# Changes to a minibinder against an SMI1/KNR4 family protein

The target was an SMI1/KNR4 family protein from Enterobacterales.

Target sequence: MNETKFNLLSPISYPGEKESNDQEIDINGIFPKKYLKLLKKYTGGIFFENGAKYAIDTNIPNISLGYIDVIFLYGISDDDNGLAYRINMYSSNIPSEYYPLGESSGGDQVCINKKTGEIFFWWHEAQTDSESLYFLSSNIESFIDGLTPIEGSEEEPDNIIDKVDTSKTWLDF

Starting binder sequence: MPRRRLEPDESYPMSPKFLYKMLRVIFNRRRSIRFIRRLIARHRNRRSSRRYLRQLQQLLAVVRAE

In silico complex, binder last:
Amino acid sequence: MNETKFNLLSPISYPGEKESNDQEIDINGIFPKKYLKLLKKYTGGIFFENGAKYAIDTNIPNISLGYIDVIFLYGISDDDNGLAYRINMYSSNIPSEYYPLGESSGGDQVCINKKTGEIFFWWHEAQTDSESLYFLSSNIESFIDGLTPIEGSEEEPDNIIDKVDTSKTWLDF
Amino acid sequence: MPRRRLEPDESYPMSPKFLYKMLRVIFNRRRSIRFIRRLIARHRNRRSSRRYLRQLQQLLAVVRAE
């Protein structure tokens, strides 16, 4: 994994102070040491301030831009952004040979095959399991090294809704 | 066996509540606004993100008002 290239994505993490105690998940047996080292640096998971995209050369339904994006890589902390939480959340939806490792726009998942280490895109709106998974990379190190920044634009919303609720009550406090 | 299908609003993207908490810790208001707007732009092109997009727009309005 190329640390200099990764830093061009401007990775940021919310500090995770507590690692998951869930021992049903064998992350050491699934993820290579270099990725585990990255997750220990970013224990609360990883956002990308400059965005992260991965070019695709296959047709994935609902993907029209020639790439998928990665909003977040799940962390190892005991919260709803942790690998353990997300693996459990999707356990009845993602085929059992895969674990989600990160989130794409719209709630689609980047997944790892637990036995081969291959990286797949999981399309959550697929009608069947056979239509849900699309190959991305042979391993997570190559996947991470394939991430590039999304050129950001600060677009003002052109069609702002006239009445936008600015109270915090809708945030589920 | 057919899998249980997630509805678009059950896809569980990064919640606006968590984004709000995180951004208050790591960014000032201007940088938070920029981050949310970039996230809105990325979701604008995905039909399954309409509810989440609305939530992000509401979050943006909350952050701007502070």
């Amino acid at each position: 994994m190329n640390e200099t290239k990764f830093n061009l994505l401007s990775p940021i993490s919310y500090p995770g102070e507590k690692e998951s105690n869930d021992q049903e998940i064998d992350i050491n047996g699934i993820f290579p040491k270099k990725y585990l080292k990255l997750l220990k640096k970013y224990t609360g998971g990883i956002f990308f301030e400059n965005g992260a995209k991965y070019a695709i050369d296959t047709n994935i339904p609902n993907i029209s831009l020639g790439y998928i994006d990665v909003i977040f890589l799940y962390g190892i902390s005991d919260d709803d952004n942790g690998l353990a939480y997300r693996i459990n959340m999707y356990s009845s939806n993602i085929p059992s040979e895969y674990y989600p490792l990160g989130e794409s726009s719209g709630g689609d998942q980047v997944c790892i095959n637990k036995k081969t280490g291959e990286i797949f895109f999981w399309w959550h709106e697929a009608q069947t399991d056979s239509e849900s998974l699309y190959f991305l990379s042979s391993n997570i190190e190559s996947f991470i090294d394939g991430l590039t920044p999304i050129e950001g634009s600060e677009e003002e919303p052109d069609n702002i809704i006239d009445k936008v609720d600015t109270s915090k009550t809708w945030l589920d406090f | 066996m057919p899998r249980r299908r997630l509805e678009p609003d059950e896809s569980y993207p990064m919640s606006p509540k968590f984004l709000y908490k995180m951004l208050r810790v790591i960014f000032n208001r201007r940088r938070s606004i920029r981050f949310i707007r970039r996230l809105i732009a990325r979701h604008r092109n995905r039909r399954s993100s309409r509810r989440y997009l609305r939530q992000l727009q509401q979050l943006l309005a909350v952050v701007r008002a502070e």

All structures and outcomes below were predicted computationally, and none was tested in the laboratory.

## Round 1: R24->L/H43->R/S49->V

In the starting binder, R24 (helix 1) lay near the like-charged target K168, H43 (helix 2) packed against target S105, and loop residue S49 grazed target G106. The variant ranked lower and was dropped. It could not be placed on the target with confidence, so any gain from removing the charge repulsion could not be assessed.

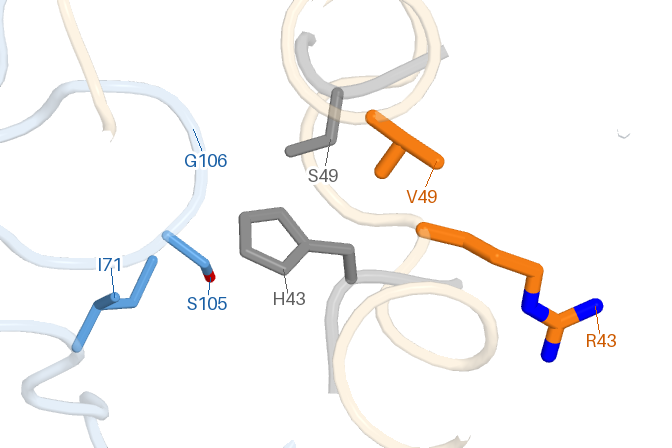
H43->R and S49->V near target I71, S105 and G106, with old side chains in gray, new ones in orange and target residues in blue. Only one of the repeated predictions is pictured each time, with dashes for its possible hydrogen bonds; some don't hold up in repeat predictions, and the text doesn't count them.

## Round 2: Q57->M

Binder Q57, in helix 3, made only marginal contact with target I161. The ranking was essentially unchanged, and the starting sequence remained the working design. Methionine packed against target I161 and V164, but binder V62 lost contact with target W170, which may have offset the gain.

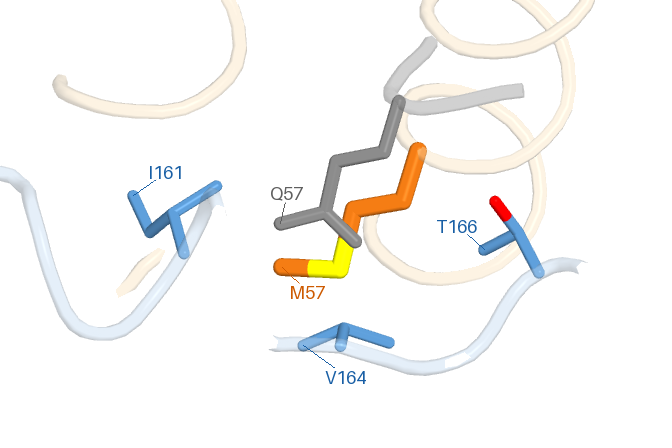
Q57->M with target I161, V164 and T166.

## Round 3: I26->N

Binder I26, late in helix 1, rested against target I12. The variant was expected to be a much stronger binder and became the working design. Asparagine kept that packing. Elsewhere, binder R46 gained contact with target G106 and binder S48 hydrogen-bonded to its backbone, while binder R37 left target E155. A polar side chain may suit position 26 better than a purely hydrophobic one, although the contacts did not explain the size of the effect.

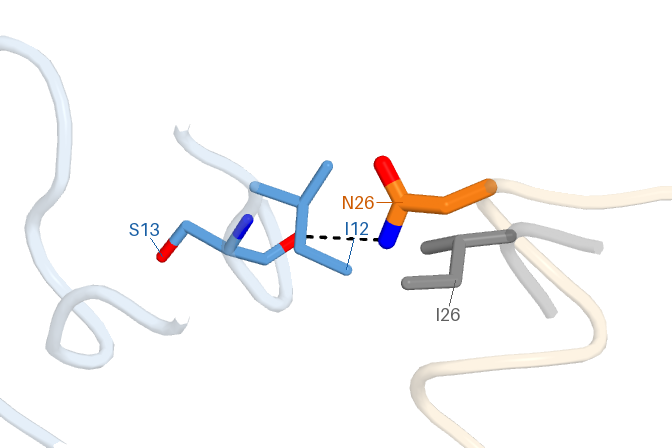
I26->N beside target I12 and S13.

## Round 4: Y20->W/M22->Y/R31->N

In helix 1, binder Y20 had no consistent partner at this stage, whereas M22 packed against target Y14 and F47. Binder R31, in helix 2, formed a salt bridge with target E49. By the model, the variant was far less likely to bind, and it was discarded. No reliable binding arrangement emerged. Crowding by the larger rings and loss of the salt bridge were both plausible causes.

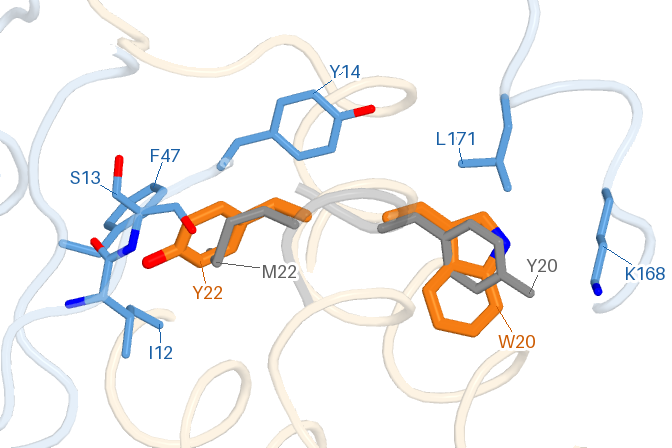
M22->Y and Y20->W, overlaid on the earlier design's pose, with target I12, Y14, F47, K168 and L171.

## Round 5: Y12->E/F18->Y/F27->L

Binder loop residue Y12 brushed target R86 and E103, F18 (helix 1) packed against target Y14, and loop residue F27 lay against target I12 and E49. This combination ranked higher, and all three changes entered the working design. E12 made backbone hydrogen bonds with target R86 and Y90 and packed against target M89, while Y18 and L27 kept their predecessors' partners. Better anchoring of the loop, with an acid near a target arginine, may have helped, but no change was tested alone.

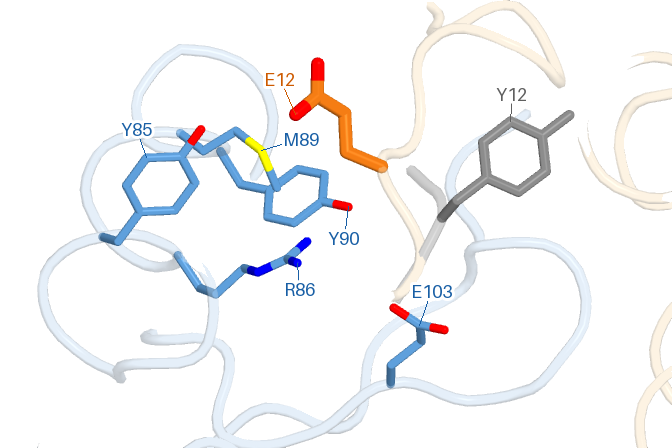
Y12->E among target Y85, R86, M89, Y90 and E103.

## Round 6: P2->R

Binder P2, in the N-terminal loop, had no lasting contact with the target. The variant was about as likely to bind, by the model, and was not kept. Arginine found no stable partner either, suggesting that this position contributed little.

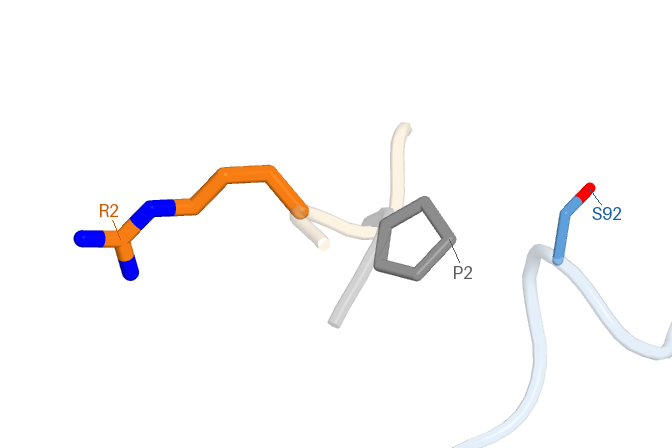
P2->R near target S92.

## Round 7: S11->R/L19->F

Binder loop residue S11 sat against target G107, and L19 (helix 1) against target F47. A much weaker binder was predicted, so both changes were rejected. R11 reached target Y90 and H124 as well as G107, and F19 stayed on target F47, but the binder shifted as a whole. Its E12, P16 and V25 lost their packing on target M89, W170 and Y14, respectively. Either larger side chain may have forced the move, at a cost that new contacts did not repay.

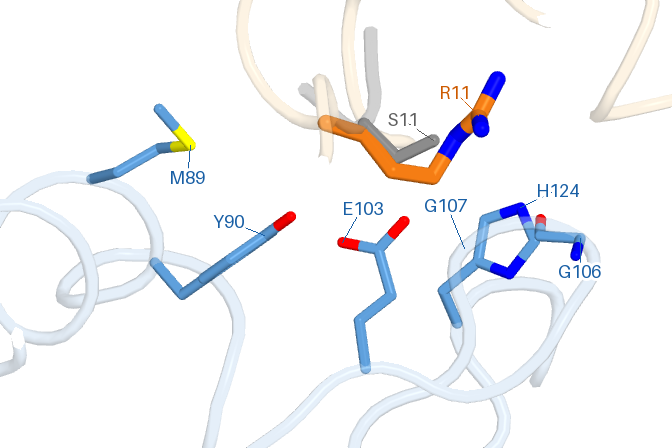
S11->R with target M89, Y90, G107 and H124.

## Round 8: L6->T/P8->K/R42->K

In the binder's N-terminal loop, L6 packed against target Y90, W122 and H124 and shared a backbone hydrogen bond with H124, which P8 touched lightly. Binder R42 (helix 2) lay against target I71 and I150. The variant ranked far lower and was set aside. Neither T6 nor K8 held on to the target, while K42 traded its packing partners for a salt bridge with target D69. Removing leucine from its aromatic site was the likeliest cause, though this change was not isolated.

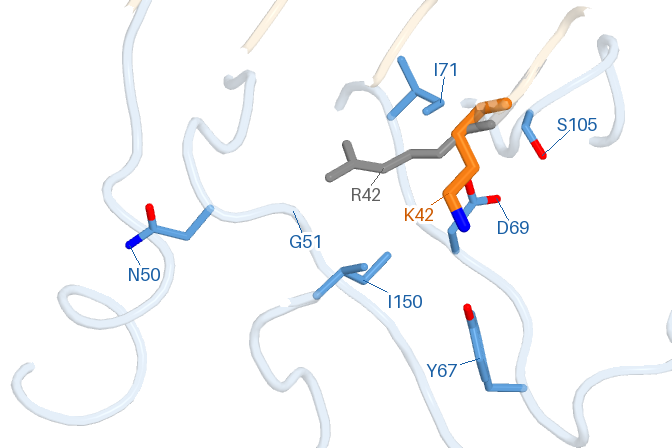
R42->K near target D69, I71 and I150.

## Round 9: R46->Y

Binder R46, in helix 2, hydrogen-bonded to target S105 and its backbone and formed a salt bridge with target D108. Predicted binding hardly moved, and arginine was retained. Tyrosine packed against target S105 and G106, apparently making up for the lost polar interactions.

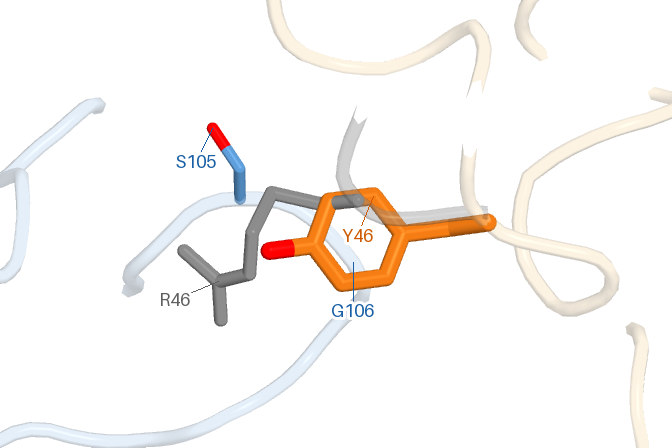
R46->Y with target S105 and G106, the old binder superposed on the new pose.

## Round 10: P13->Y/M14->V

In the loop before helix 1, binder P13 skimmed target R86 and E103, and M14 packed against target F47, F72 and N81. The model judged the variant more likely to bind, and it became the working design. Y13 made only light contacts, now extending to target G106 and G107. V14 kept both target phenylalanines but not N81, and binder Q58 gained packing on target V164. Compact valine may fit the aromatic patch well, or replacing proline may have relaxed the loop; the contacts did not settle which.

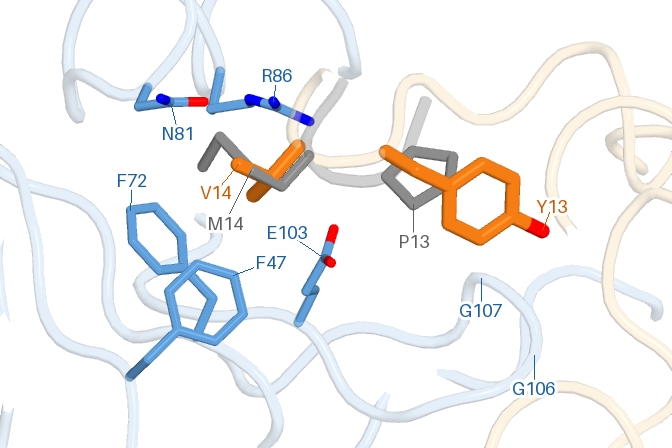
M14->V and P13->Y with target F47, F72, N81, R86 and E103.

## Round 11: N45->R

Binder N45, in helix 2, did not consistently engage the target. The variant ranked level with the working design and was not adopted. Arginine reached target L65, but this added packing seemed to be worth little.

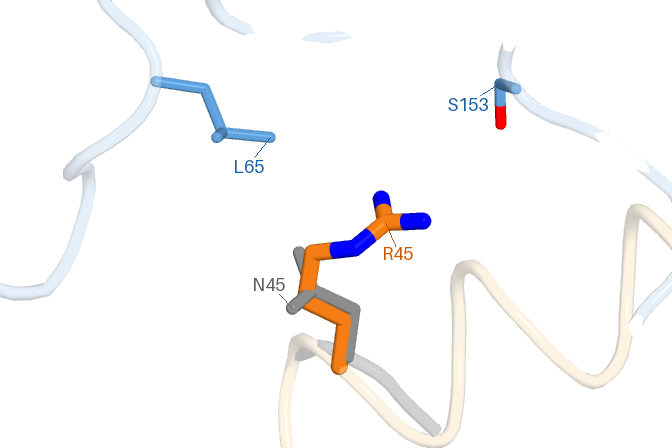
N45->R near target L65 and S153.

## Round 12: L27->K/V62->K

Binder loop residue L27 packed against target I12 and E49, and V62 (helix 3) against target T166, K168 and W170. The variant was expected to be a far weaker binder and was abandoned. Neither lysine kept a stable contact. Binder Y20 also lost its hydrogen bond to target K168 and its packing on target L171, and binder N26 lost its hydrogen bond to the backbone of target S13. Both sites probably favored nonpolar packing, and K62 may also have been repelled by target K168.

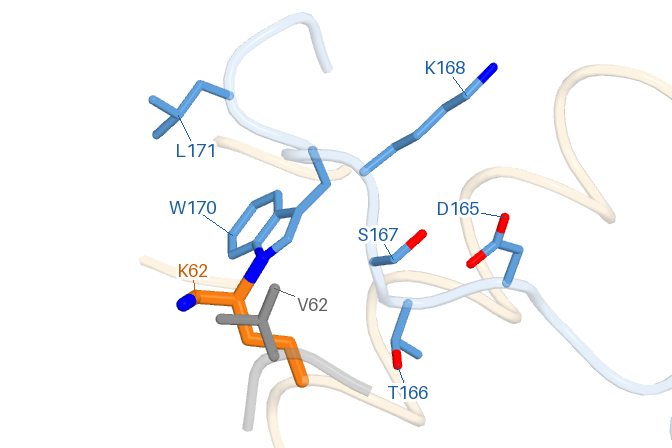
V62->K near target T166, K168, W170 and L171.

## Round 13: V25->A

Binder V25, in helix 1, leaned on target Y14. The change left the ranking about the same, and valine stayed. Alanine still reached the tyrosine, so the extra bulk of valine appeared dispensable.

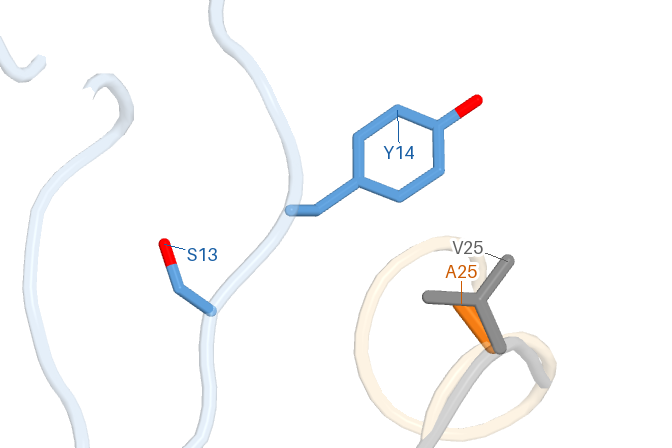
V25->A beside target S13 and Y14.

## Round 14: P2->R/R47->G/E66->L

Among these binder loop residues, P2 had no regular partner, R47 grazed target N62, and the C-terminal E66 packed against and formed a salt bridge with target K168. Binding was much less likely, by the model, and the changes were discarded. None of the new residues engaged the target steadily. Binder Y20 lost its hydrogen bond to target K168, and binder L27 left target I12 and E49. Since P2->R alone had been neutral, the lost salt bridge or the flexibility of glycine was the more probable cause.

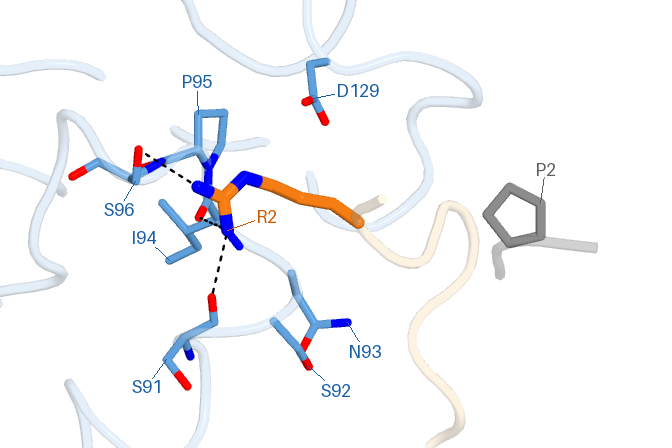
P2->R near target S92, N93 and D129, the old binder superposed on the new pose.

## Round 15: Y13->K/R42->S

Binder loop residue Y13 lightly touched target R86, E103, G106 and G107, while R42 (helix 2) packed against target I71. The variant ranked much like the working design, which was kept. K13 packed against target G106 and G107, and S42 hydrogen-bonded to target D69. Neither position seemed to require its previous side chain, unless opposing effects canceled.

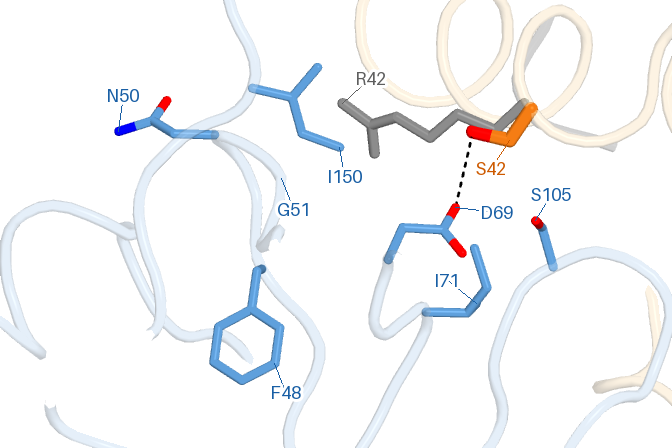
R42->S with target D69, I71 and I150.

## Round 16: R4->G/N26->K/R42->Q

Binder loop residue R4 brushed target S92 and N93. N26 (helix 1) packed against target I12 and hydrogen-bonded to the backbone of target S13, and R42 (helix 2) rested on target I71. Neither stronger nor weaker binding was expected, and the variant was not carried forward. G4 made only glancing contacts, while K26 preserved both interactions of asparagine, consistent with a preference for a polar residue there. Q42 packed against target I71 and I150 and hydrogen-bonded with target D69 and S105, without evident net benefit.

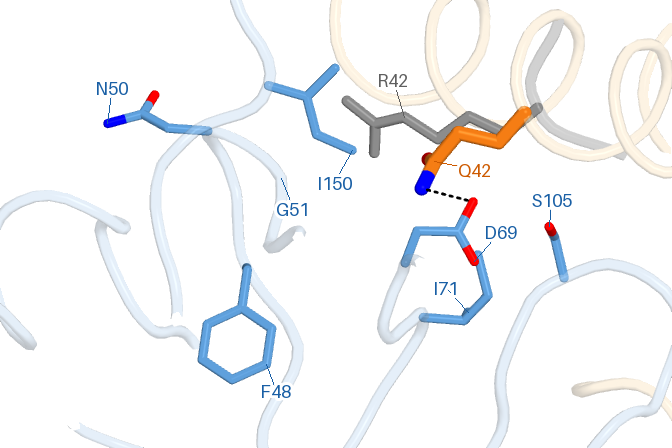
R42->Q among target D69, I71, S105 and I150.

## Round 17: L27->Y

Binder L27, in the loop after helix 1, lay against target I12 and E49. The model found binding about equally likely, so leucine remained. Tyrosine kept both contacts and added a hydrogen bond to target E49, suggesting that packing mattered more here than the extra polar group.

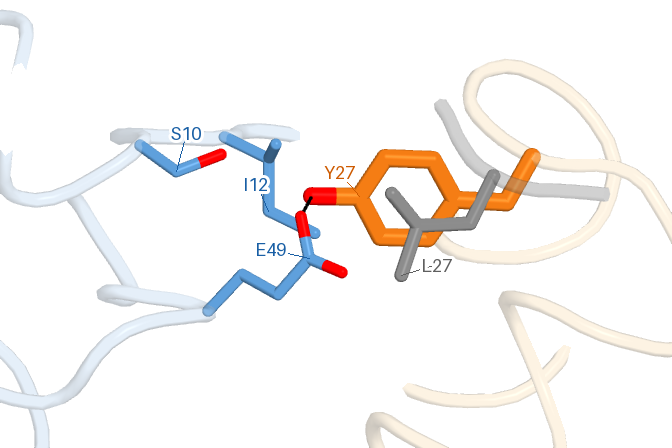
L27->Y with target S10, I12 and E49.

## Round 18: R4->Q/K17->V/A65->M

Binder R4 (N-terminal loop) skimmed target S92 and N93, K17 (helix 1) skimmed target L171 and D172, and A65 (helix 3) packed against target T166. The ranking was again similar, and the changes were not kept. None of the replacements made lasting contact, and binder Y20 and Q58 lost interactions as well. These three positions were probably peripheral.

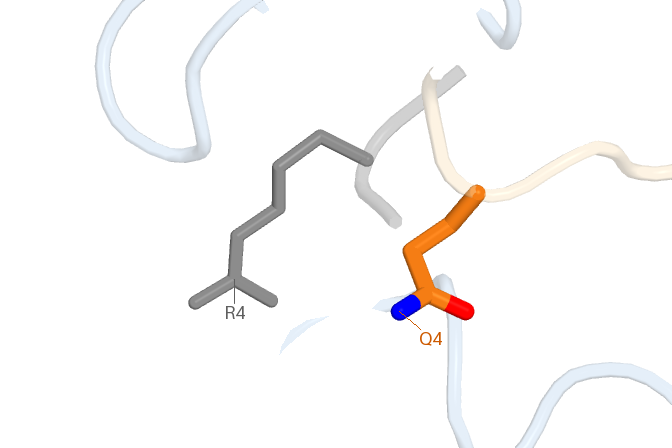
R4->Q, with the old binder superposed on the new pose and no target residue near enough to show.

## Final design

The best design came from round 10 and carried Y12->E/P13->Y/M14->V/F18->Y/I26->N/F27->L. It ranked far higher than the starting binder, and its interface was predicted with confidence.

Final binder sequence: MPRRRLEPDESEYVSPKYLYKMLRVNLNRRRSIRFIRRLIARHRNRRSSRRYLRQLQQLLAVVRAE

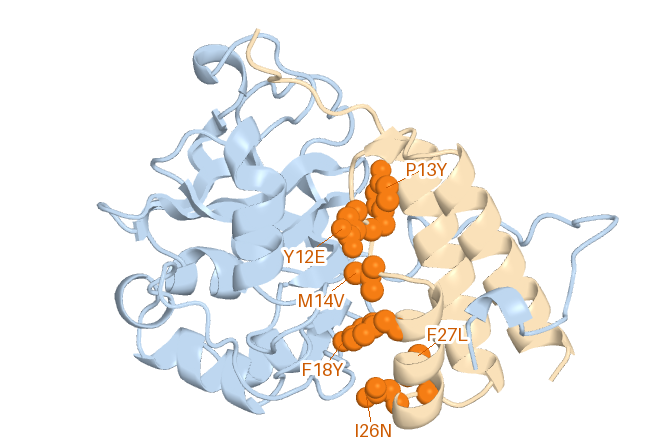
The whole final complex, with the target in pale blue, the binder in pale orange and side chains that differ from the start as orange spheres.

## What the predictions favored

The predictions favored nonpolar packing at several sites: binder L6 against target Y90, W122 and H124; binder V14, Y18, L19 and M22 across target Y14, F47 and F72; and binder P16, L59 and V62 around target W170. Leucine or tyrosine suited binder position 27, against target I12 and E49.

The only single change that raised the ranking put a polar residue at binder position 26, beside target I12 and the S13 backbone. The favored design also set binder E12 against target Y85, R86 and M89, paired binder R31 with target E49, and held target K168 with binder Y20 and E66. Binder positions 2, 4, 13, 17, 25, 45, 46, 57 and 65 tolerated the substitutions tried, and position 42 accepted serine or glutamine.

The predictions disfavored variants that enlarged binder residues 11 and 19 or 20 and 22, put threonine at 6 or lysine at 27 and 62, or removed the salt bridges of R31 or E66, as well as R24->L/H43->R/S49->V. Each of these warnings came from combined changes, so none could be assigned to one residue. Extra contacts alone often brought no predicted gain.